Nanobody design against ribosome-binding factor RbfA

An arginine on a helix of the target stands out, with both CDR1 and CDR2 of the starting nanobody gathered around it. The target is the 30S ribosome-binding factor RbfA from Actinomycetota. All structures here are computer models, and all effects on binding are predicted from them, not measured.

Target sequence: MASSRMRRVDEAIREVAADTITKQIKDPRVGFVTVTDVQTTPDLSSARVHVSIFAAPSGPDECLEALNSAHGVVQRELARQLRMKRTPTVEFVIDTTPATAARLEEILEQVDLLDEADPE

Starting nanobody: QVQLVESGGGSVQAGGSLRLSCAASGNTDRIYAMGWFRQAPGKEREGVAALNLLSDSTYYADSVKGRFTVSLDNAKNTVYLQMNSLKPEDTALYYCAASNKIIKDGFLSPSKYNYWGQGTQVTVSA

Backbone model:
Amino acid sequence: MASSRMRRVDEAIREVAADTITKQIKDPRVGFVTVTDVQTTPDLSSARVHVSIFAAPSGPDECLEALNSAHGVVQRELARQLRMKRTPTVEFVIDTTPATAARLEEILEQVDLLDEADPE
Amino acid sequence: QVQLVESGGGSVQAGGSLRLSCAASGNTDRIYAMGWFRQAPGKEREGVAALNLLSDSTYYADSVKGRFTVSLDNAKNTVYLQMNSLKPEDTALYYCAASNKIIKDGFLSPSKYNYWGQGTQVTVSA
């Protein structure tokens, strides 16, 4: 069971990872990516970041490879923003649950709303 | 969504001690920092002590270092401010605050916090 502290850490990592993927990872293999879950070890040594991938130009496996090859970008942002005692090693894994398709449709709606709401 | 309730304020003679409590309720999983702020009559609200809930780092105003200690009880979602060696200039309305934004620096800046309690009065007589 995740502690209150660990749930807070997981949520912070989810937020930073999602933003970093959207704004800083420029690899053309990356499609629409949603972070669906984060599981961080209590000692902060590692974080498993579950993603749902849609509309990747060369398929979800190539997108995942691109994300994992760019883990250093995500880890630098985690260190910069969270100021924790350790920066976990990040590994991206695909979330293949049946709810993924419904969630992905919801996210496409959110992307449209974010663009309209962002004054910059 | 998040409610903060302060308690423990009161009157004490200089040199005395008080312990303030701030109970947080609601959706607290996205609260990344909590802090104590104070406002004396005719002055601006100022940061007193803060806790980074991600790193457990603590931050103190220079005027209270060594006298005040901030701490967290995760089981109760309660932040405490232990105030020792109190001085008349510590007299103020003390507020608990929380942030649902990740703070990188400026943990004692009121502008970084978006949830606020109603405040509890601390009065230190000479």

That arginine is target Arg8. Its helix also carries Arg7, Val9, Glu11, Ala12 and Glu15, while a second helical stretch, Arg80 to Leu82, leads into a loop at Arg83. Numbering runs sequentially along each chain, not by an antibody scheme. Each mutant is made from, and compared with, the best design so far, called the baseline.

1. Mutant p.Asp29Phe is predicted to be on par with the baseline. In CDR1, aspartate forms a salt bridge with target Arg7. Phenylalanine gives that up but rests against Arg7 and Glu11, while binder Thr28 gains a backbone hydrogen bond to target Arg8. These gains may offset the loss, and Asp29 stays.

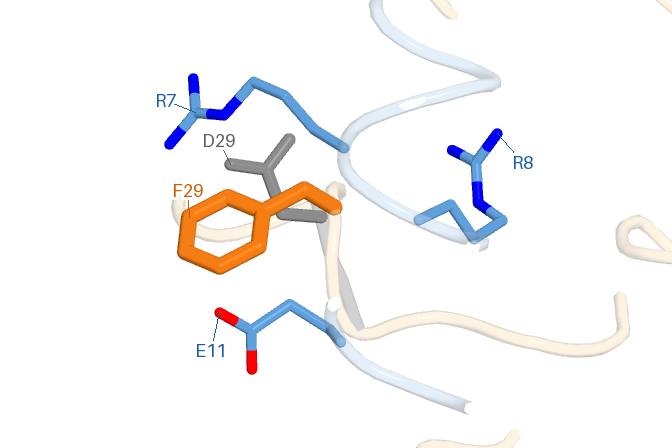
The p.Asp29Phe change beside target Arg7, Arg8 and Glu11, with the old side chain gray, the new one orange and target residues blue. The close-ups each come from a single predicted structure, whose polar contacts are dashed; the text follows the consensus of the predictions, so the two can differ.

2. If p.Ser55Tyr is made, the binder is expected to bind far worse. This CDR2 serine only grazes target Arg83 and Met84. With tyrosine, no reliable binding arrangement emerges, perhaps because the ring is too bulky beside that loop. Serine stays.

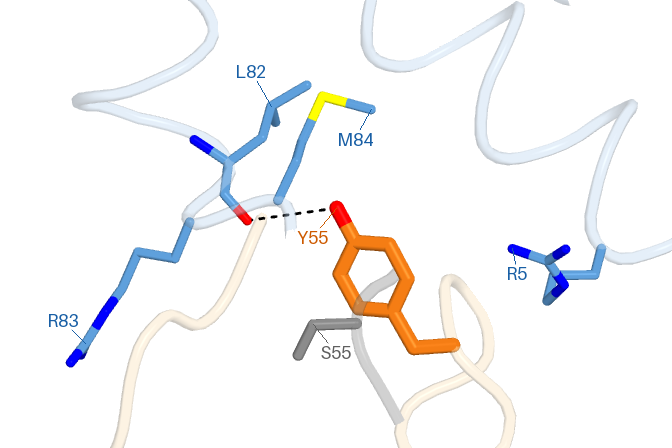
The p.Ser55Tyr change near target Leu82, Arg83 and Met84.

3. When it comes to p.Lys104Gln, predicted binding gets far better. The CDR3 lysine holds its positive charge close to target Arg80. Neutral glutamine keeps the contact with target Gln81, hydrogen-bonds to its backbone and also lies against Arg83. Replacing repulsion with a hydrogen bond plausibly explains the gain. This becomes the baseline.

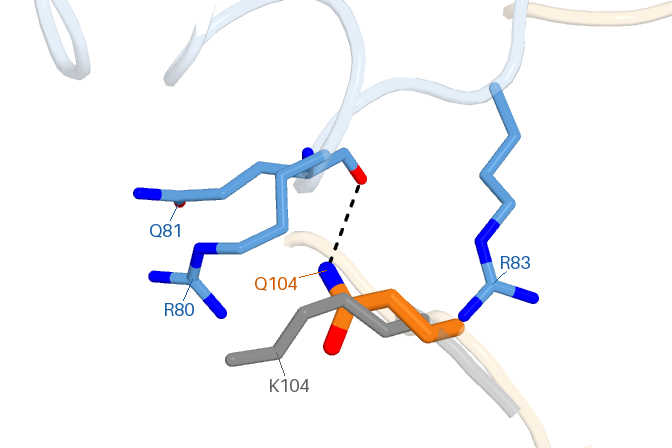
The p.Lys104Gln change with target Arg80, Gln81 and Arg83.

4. Carrying p.Leu54Ile, the binder is predicted to bind about as before. In CDR2, leucine nestles against target Arg8, Val9 and Ala12, whereas isoleucine meets Ala12, Leu82 and Met84. Binder Gln104 loses its hydrogen bond to target Gln81. One set of nonpolar contacts seems to substitute for another, and leucine remains.

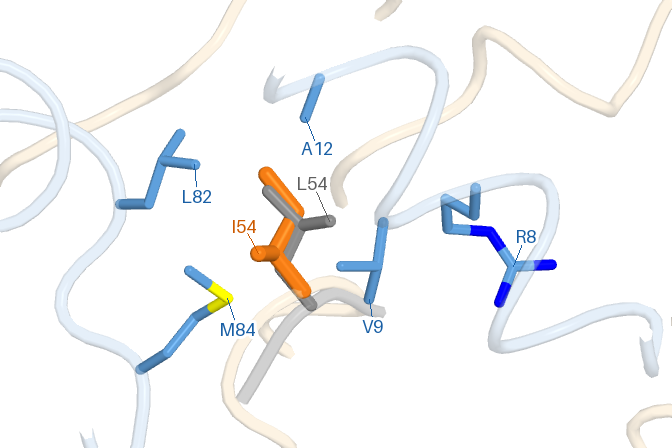
The p.Leu54Ile change among target Arg8, Val9, Ala12, Leu82 and Met84.

5. Mutant p.Tyr32Phe is predicted to bind more tightly. The CDR1 tyrosine lies on target Arg8 and Ala12 and hydrogen-bonds to Glu15. Phenylalanine lacks the hydroxyl for that bond but adds contact with Glu11, suggesting that the ring's fit against the helix matters more. The change joins the baseline.

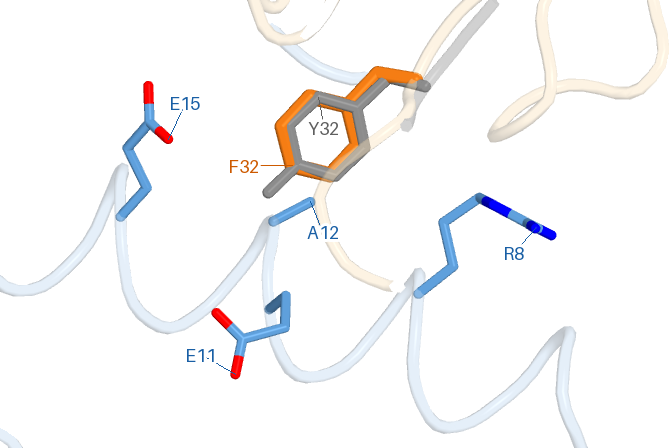
The p.Tyr32Phe change against target Arg8, Glu11, Ala12 and Glu15.

6. If p.Ile102Trp is made, modelled binding is far worse. This CDR3 isoleucine spans target Ala12, Gln81 and Leu82. Tryptophan additionally reaches Glu15 and Val16 and hydrogen-bonds to the Gln81 backbone. Although contacts also appear elsewhere, binder Asp29 and Phe32 lose their packing against target Arg7 and Glu11, respectively. The large ring may unseat CDR1, and isoleucine stays.

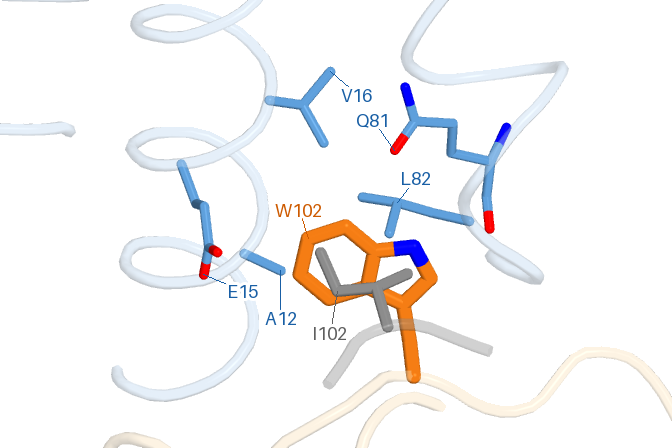
The p.Ile102Trp change among target Ala12, Glu15, Val16, Gln81 and Leu82.

7. As for p.Leu54Ile, now alongside Phe32, predicted binding stays about where it was. Contact again shifts from target Arg8 and Val9 to Leu82 and Met84. Binder Ser55 settles against target Arg83, and binder Gln104 trades its hydrogen bond to Gln81 for one to Arg80. The exchange appears even, and leucine is kept.

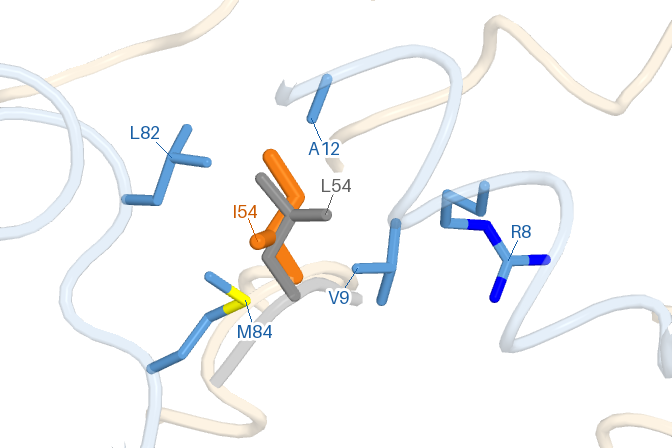
The p.Leu54Ile change with target Arg8, Val9, Ala12, Leu82 and Met84.

8. With p.Arg30Tyr, the binder is predicted to bind less readily. The CDR1 arginine forms salt bridges with target Glu11 and Glu15. Tyrosine still touches Glu11 but has no charge to pair with either, the likely cost. Binder Gln104 also loses its bond to target Gln81. Arginine stays.

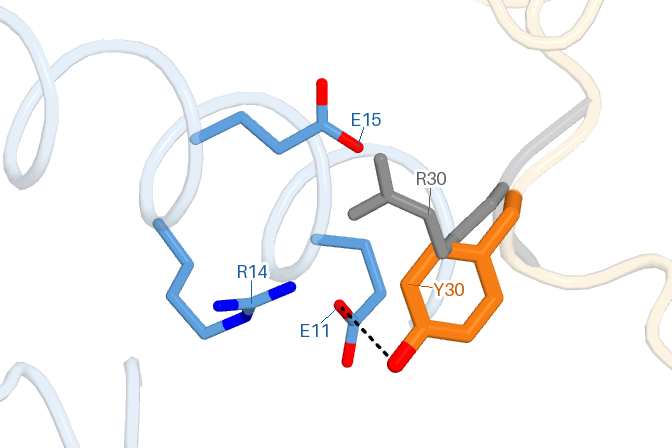
The p.Arg30Tyr change near target Glu11, Arg14 and Glu15.

9. Mutant p.Ile102Leu is predicted to bind more loosely. Leucine keeps target Leu82 but misses Ala12 and Gln81. Binder Leu54 gains contact with target Leu82 and Met84, while binder Phe32 comes off Arg8. Since leucine and isoleucine are the same size, the position of the branch probably matters. Isoleucine remains.

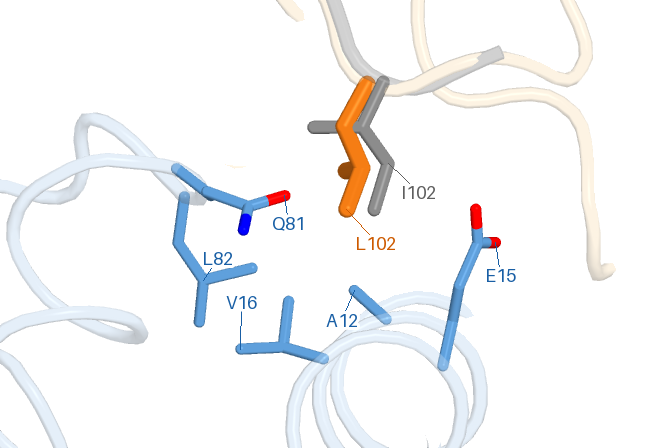
The p.Ile102Leu change near target Ala12, Gln81 and Leu82.

10. If p.Asp29Leu is made, the binder is expected to bind worse. Leucine still lies against target Arg7 but loses the salt bridge. Unlike phenylalanine earlier, it brings no new contacts in exchange, which may explain the difference. Aspartate stays.

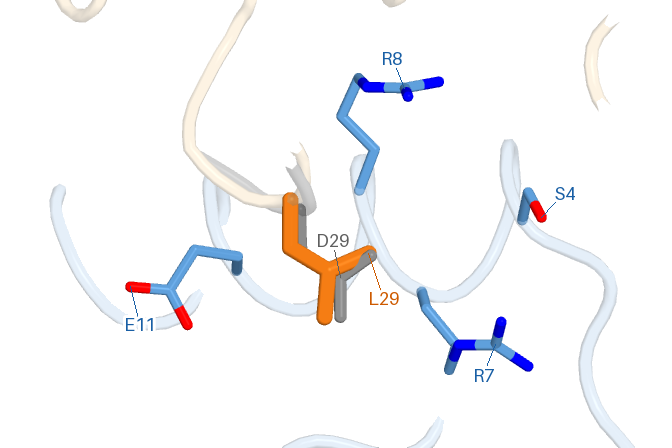
The p.Asp29Leu change near target Ser4, Arg7, Arg8 and Glu11.

11. When it comes to p.Ile31Lys, predicted binding gets far worse. This CDR1 position hydrogen-bonds through its backbone to target Arg8, with either side chain. Lysine, however, brings a positive charge close to that arginine, and repulsion is the likely penalty. Isoleucine is retained.

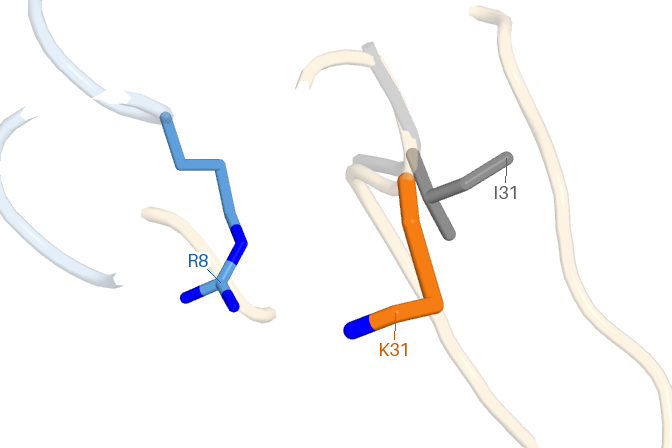
The p.Ile31Lys change beside target Arg8.

12. Carrying p.Asp56Arg/p.Ile102Leu, the binder is predicted to bind less readily. In CDR2, Asp56 only brushes target Arg5, while arginine presses against it, like charge beside like charge. Leu102 again loses target Ala12 and Gln81. That change was unfavorable alone, so any separate cost of Arg56 is unclear. Neither is kept.

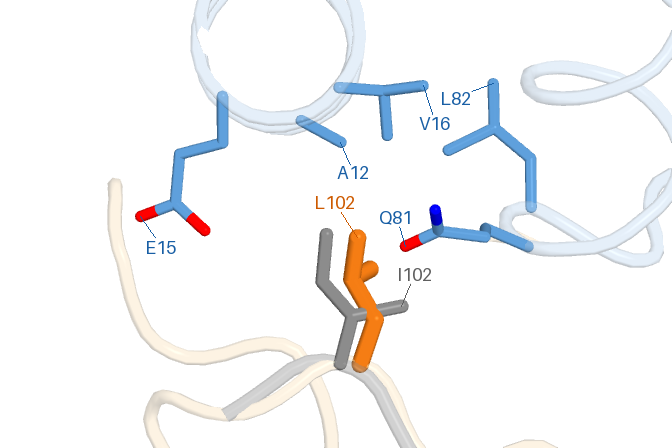
The p.Ile102Leu change from this pair, near target Ala12, Gln81 and Leu82.

13. Mutant p.Ser55Leu/p.Ile102Val is predicted to bind far more loosely. Leu55 lies against target Arg83 and Met84, where serine hardly reaches the loop. The shorter Val102 keeps target Leu82 but loses Ala12 and Gln81. Crowding at the first position, a gap at the second, or both could be responsible. The baseline stands.

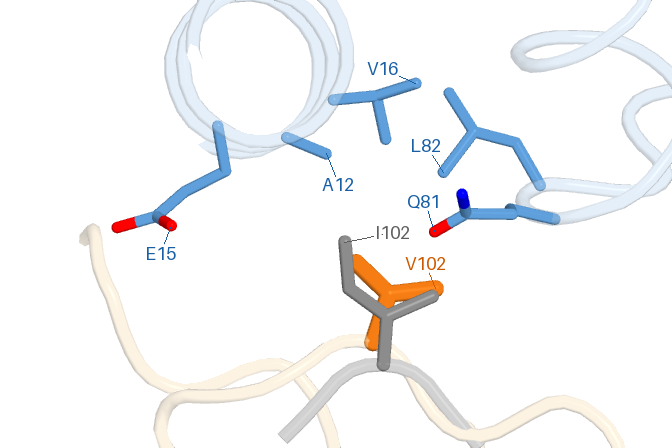
The p.Ile102Val change from this pair, near target Ala12, Gln81 and Leu82.

14. If p.Phe32Trp/p.Ser55Asn is made, the binder is expected to bind better. Trp32 keeps phenylalanine's contacts, extends to target Glu15 and hydrogen-bonds to the Arg8 backbone. Asn55 turns a glancing contact into a hydrogen bond with the backbone of target Arg83, and binder Leu54 gains contact with target Leu82. Either change could be helping, and both enter the baseline.

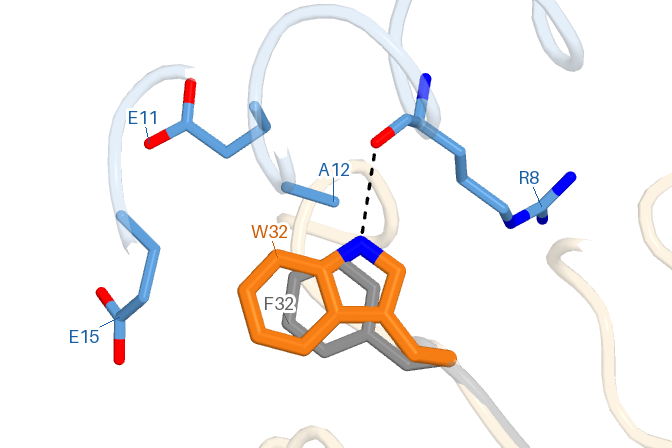
The p.Phe32Trp change from this pair, against target Arg8, Glu11, Ala12 and Glu15.

15. As for p.Arg30Leu, predicted binding gets far worse. Leucine cannot replace arginine's salt bridges to target Glu11 and Glu15, and the modelled complex becomes uncertain. Together with the tyrosine mutant, this suggests that positive charge matters here. Arginine stays.

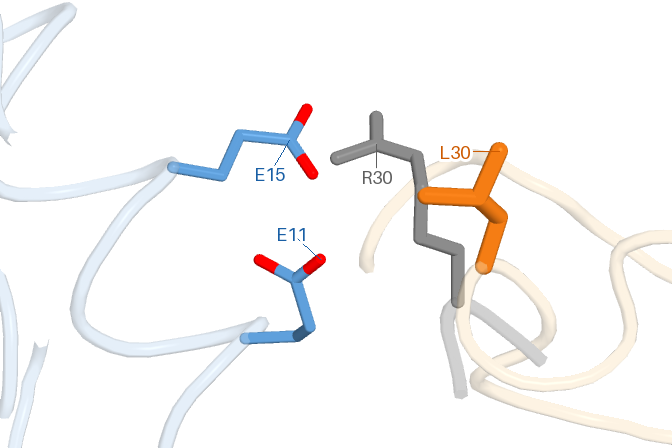
The p.Arg30Leu change near target Glu11 and Glu15.

16. With p.Ile31Ser/p.Leu54Gln, the binder is predicted to bind far less readily. In the baseline, Ile31 makes its backbone bond to target Arg8, and Leu54 covers target Val9, Ala12 and Leu82. The mutant has no dependable placement to inspect. A polar glutamine may suit that greasy patch poorly, but Ser31 could also be responsible. Neither is kept.

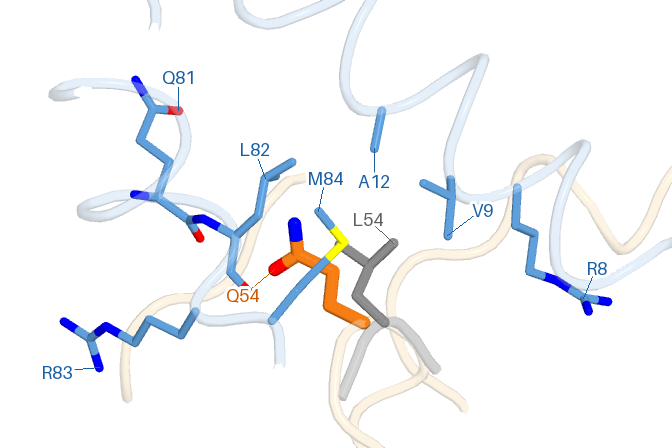
The p.Leu54Gln change, with the mutant overlaid on the earlier design's pose, near target Val9, Ala12 and Leu82.

17. Mutant p.Asp56Glu is predicted to be on par with the baseline. Aspartate now has no consistent contact with the target, and the longer glutamate only skims target Arg5, apparently too lightly to matter. Aspartate remains.

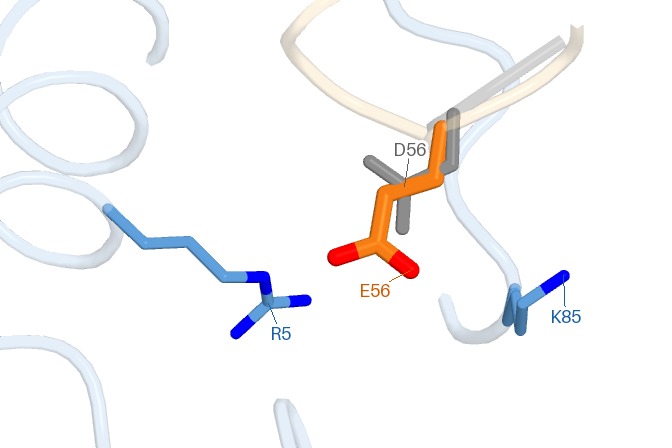
The p.Asp56Glu change near target Arg5 and Lys85.

18. If p.Thr58Arg is made, the binder is expected to bind about equally well. Neither side chain at this CDR2 position makes lasting contact with the target, which probably explains why the added charge has little effect. Threonine stays.

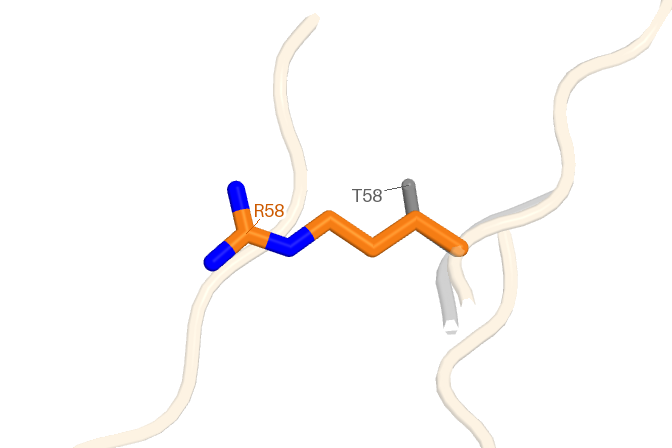
The p.Thr58Arg change, with no target residue close enough to be drawn.

The best design is mutant 14, which differs from the start by p.Tyr32Trp/p.Ser55Asn/p.Lys104Gln. It is predicted to bind far better than the starting nanobody, and its interface is modelled with confidence.

Final nanobody: QVQLVESGGGSVQAGGSLRLSCAASGNTDRIWAMGWFRQAPGKEREGVAALNLLNDSTYYADSVKGRFTVSLDNAKNTVYLQMNSLKPEDTALYYCAASNKIIQDGFLSPSKYNYWGQGTQVTVSA

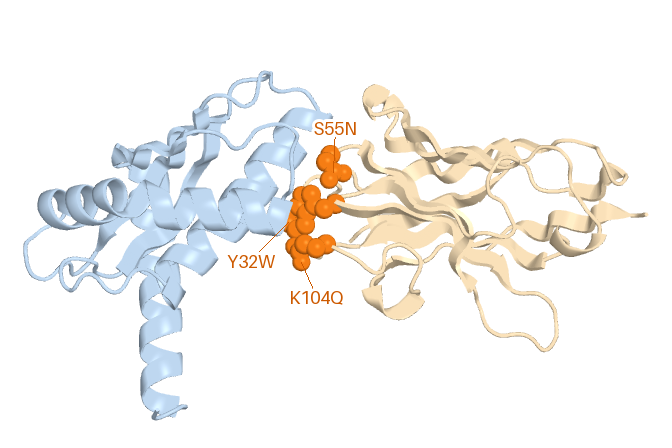
The whole final complex, with the target pale blue, the binder pale orange and the side chains that differ from the start as orange spheres.

Along the target's Arg8 helix, the predictions favor complementary charges and a well-seated ring. Binder Arg30 pairs with target Glu11 and Glu15. Binder Asp29 pairs with target Arg7, though phenylalanine is tolerated there. Binder position 32 suits an aromatic side chain: phenylalanine over tyrosine, or tryptophan as tested with Asn55. Target Arg8 is also held by the backbone of binder Ile31, by Leu53, and by hydrogen bonds from framework Asn74 and Asn77.

Around target Ala12 and Leu82, the predictions favor leucine or isoleucine at binder position 54 and isoleucine at 102. Toward target Gln81 and Arg83, they favor neutral amides that can bond to the backbone: Gln104 and, less certainly, Asn55. Binder positions 56 and 58 appear peripheral. The models argue against lysine at binder positions 31 and 104, where it meets target arginines, against removing the charge at 30, and against large rings at 55 or 102.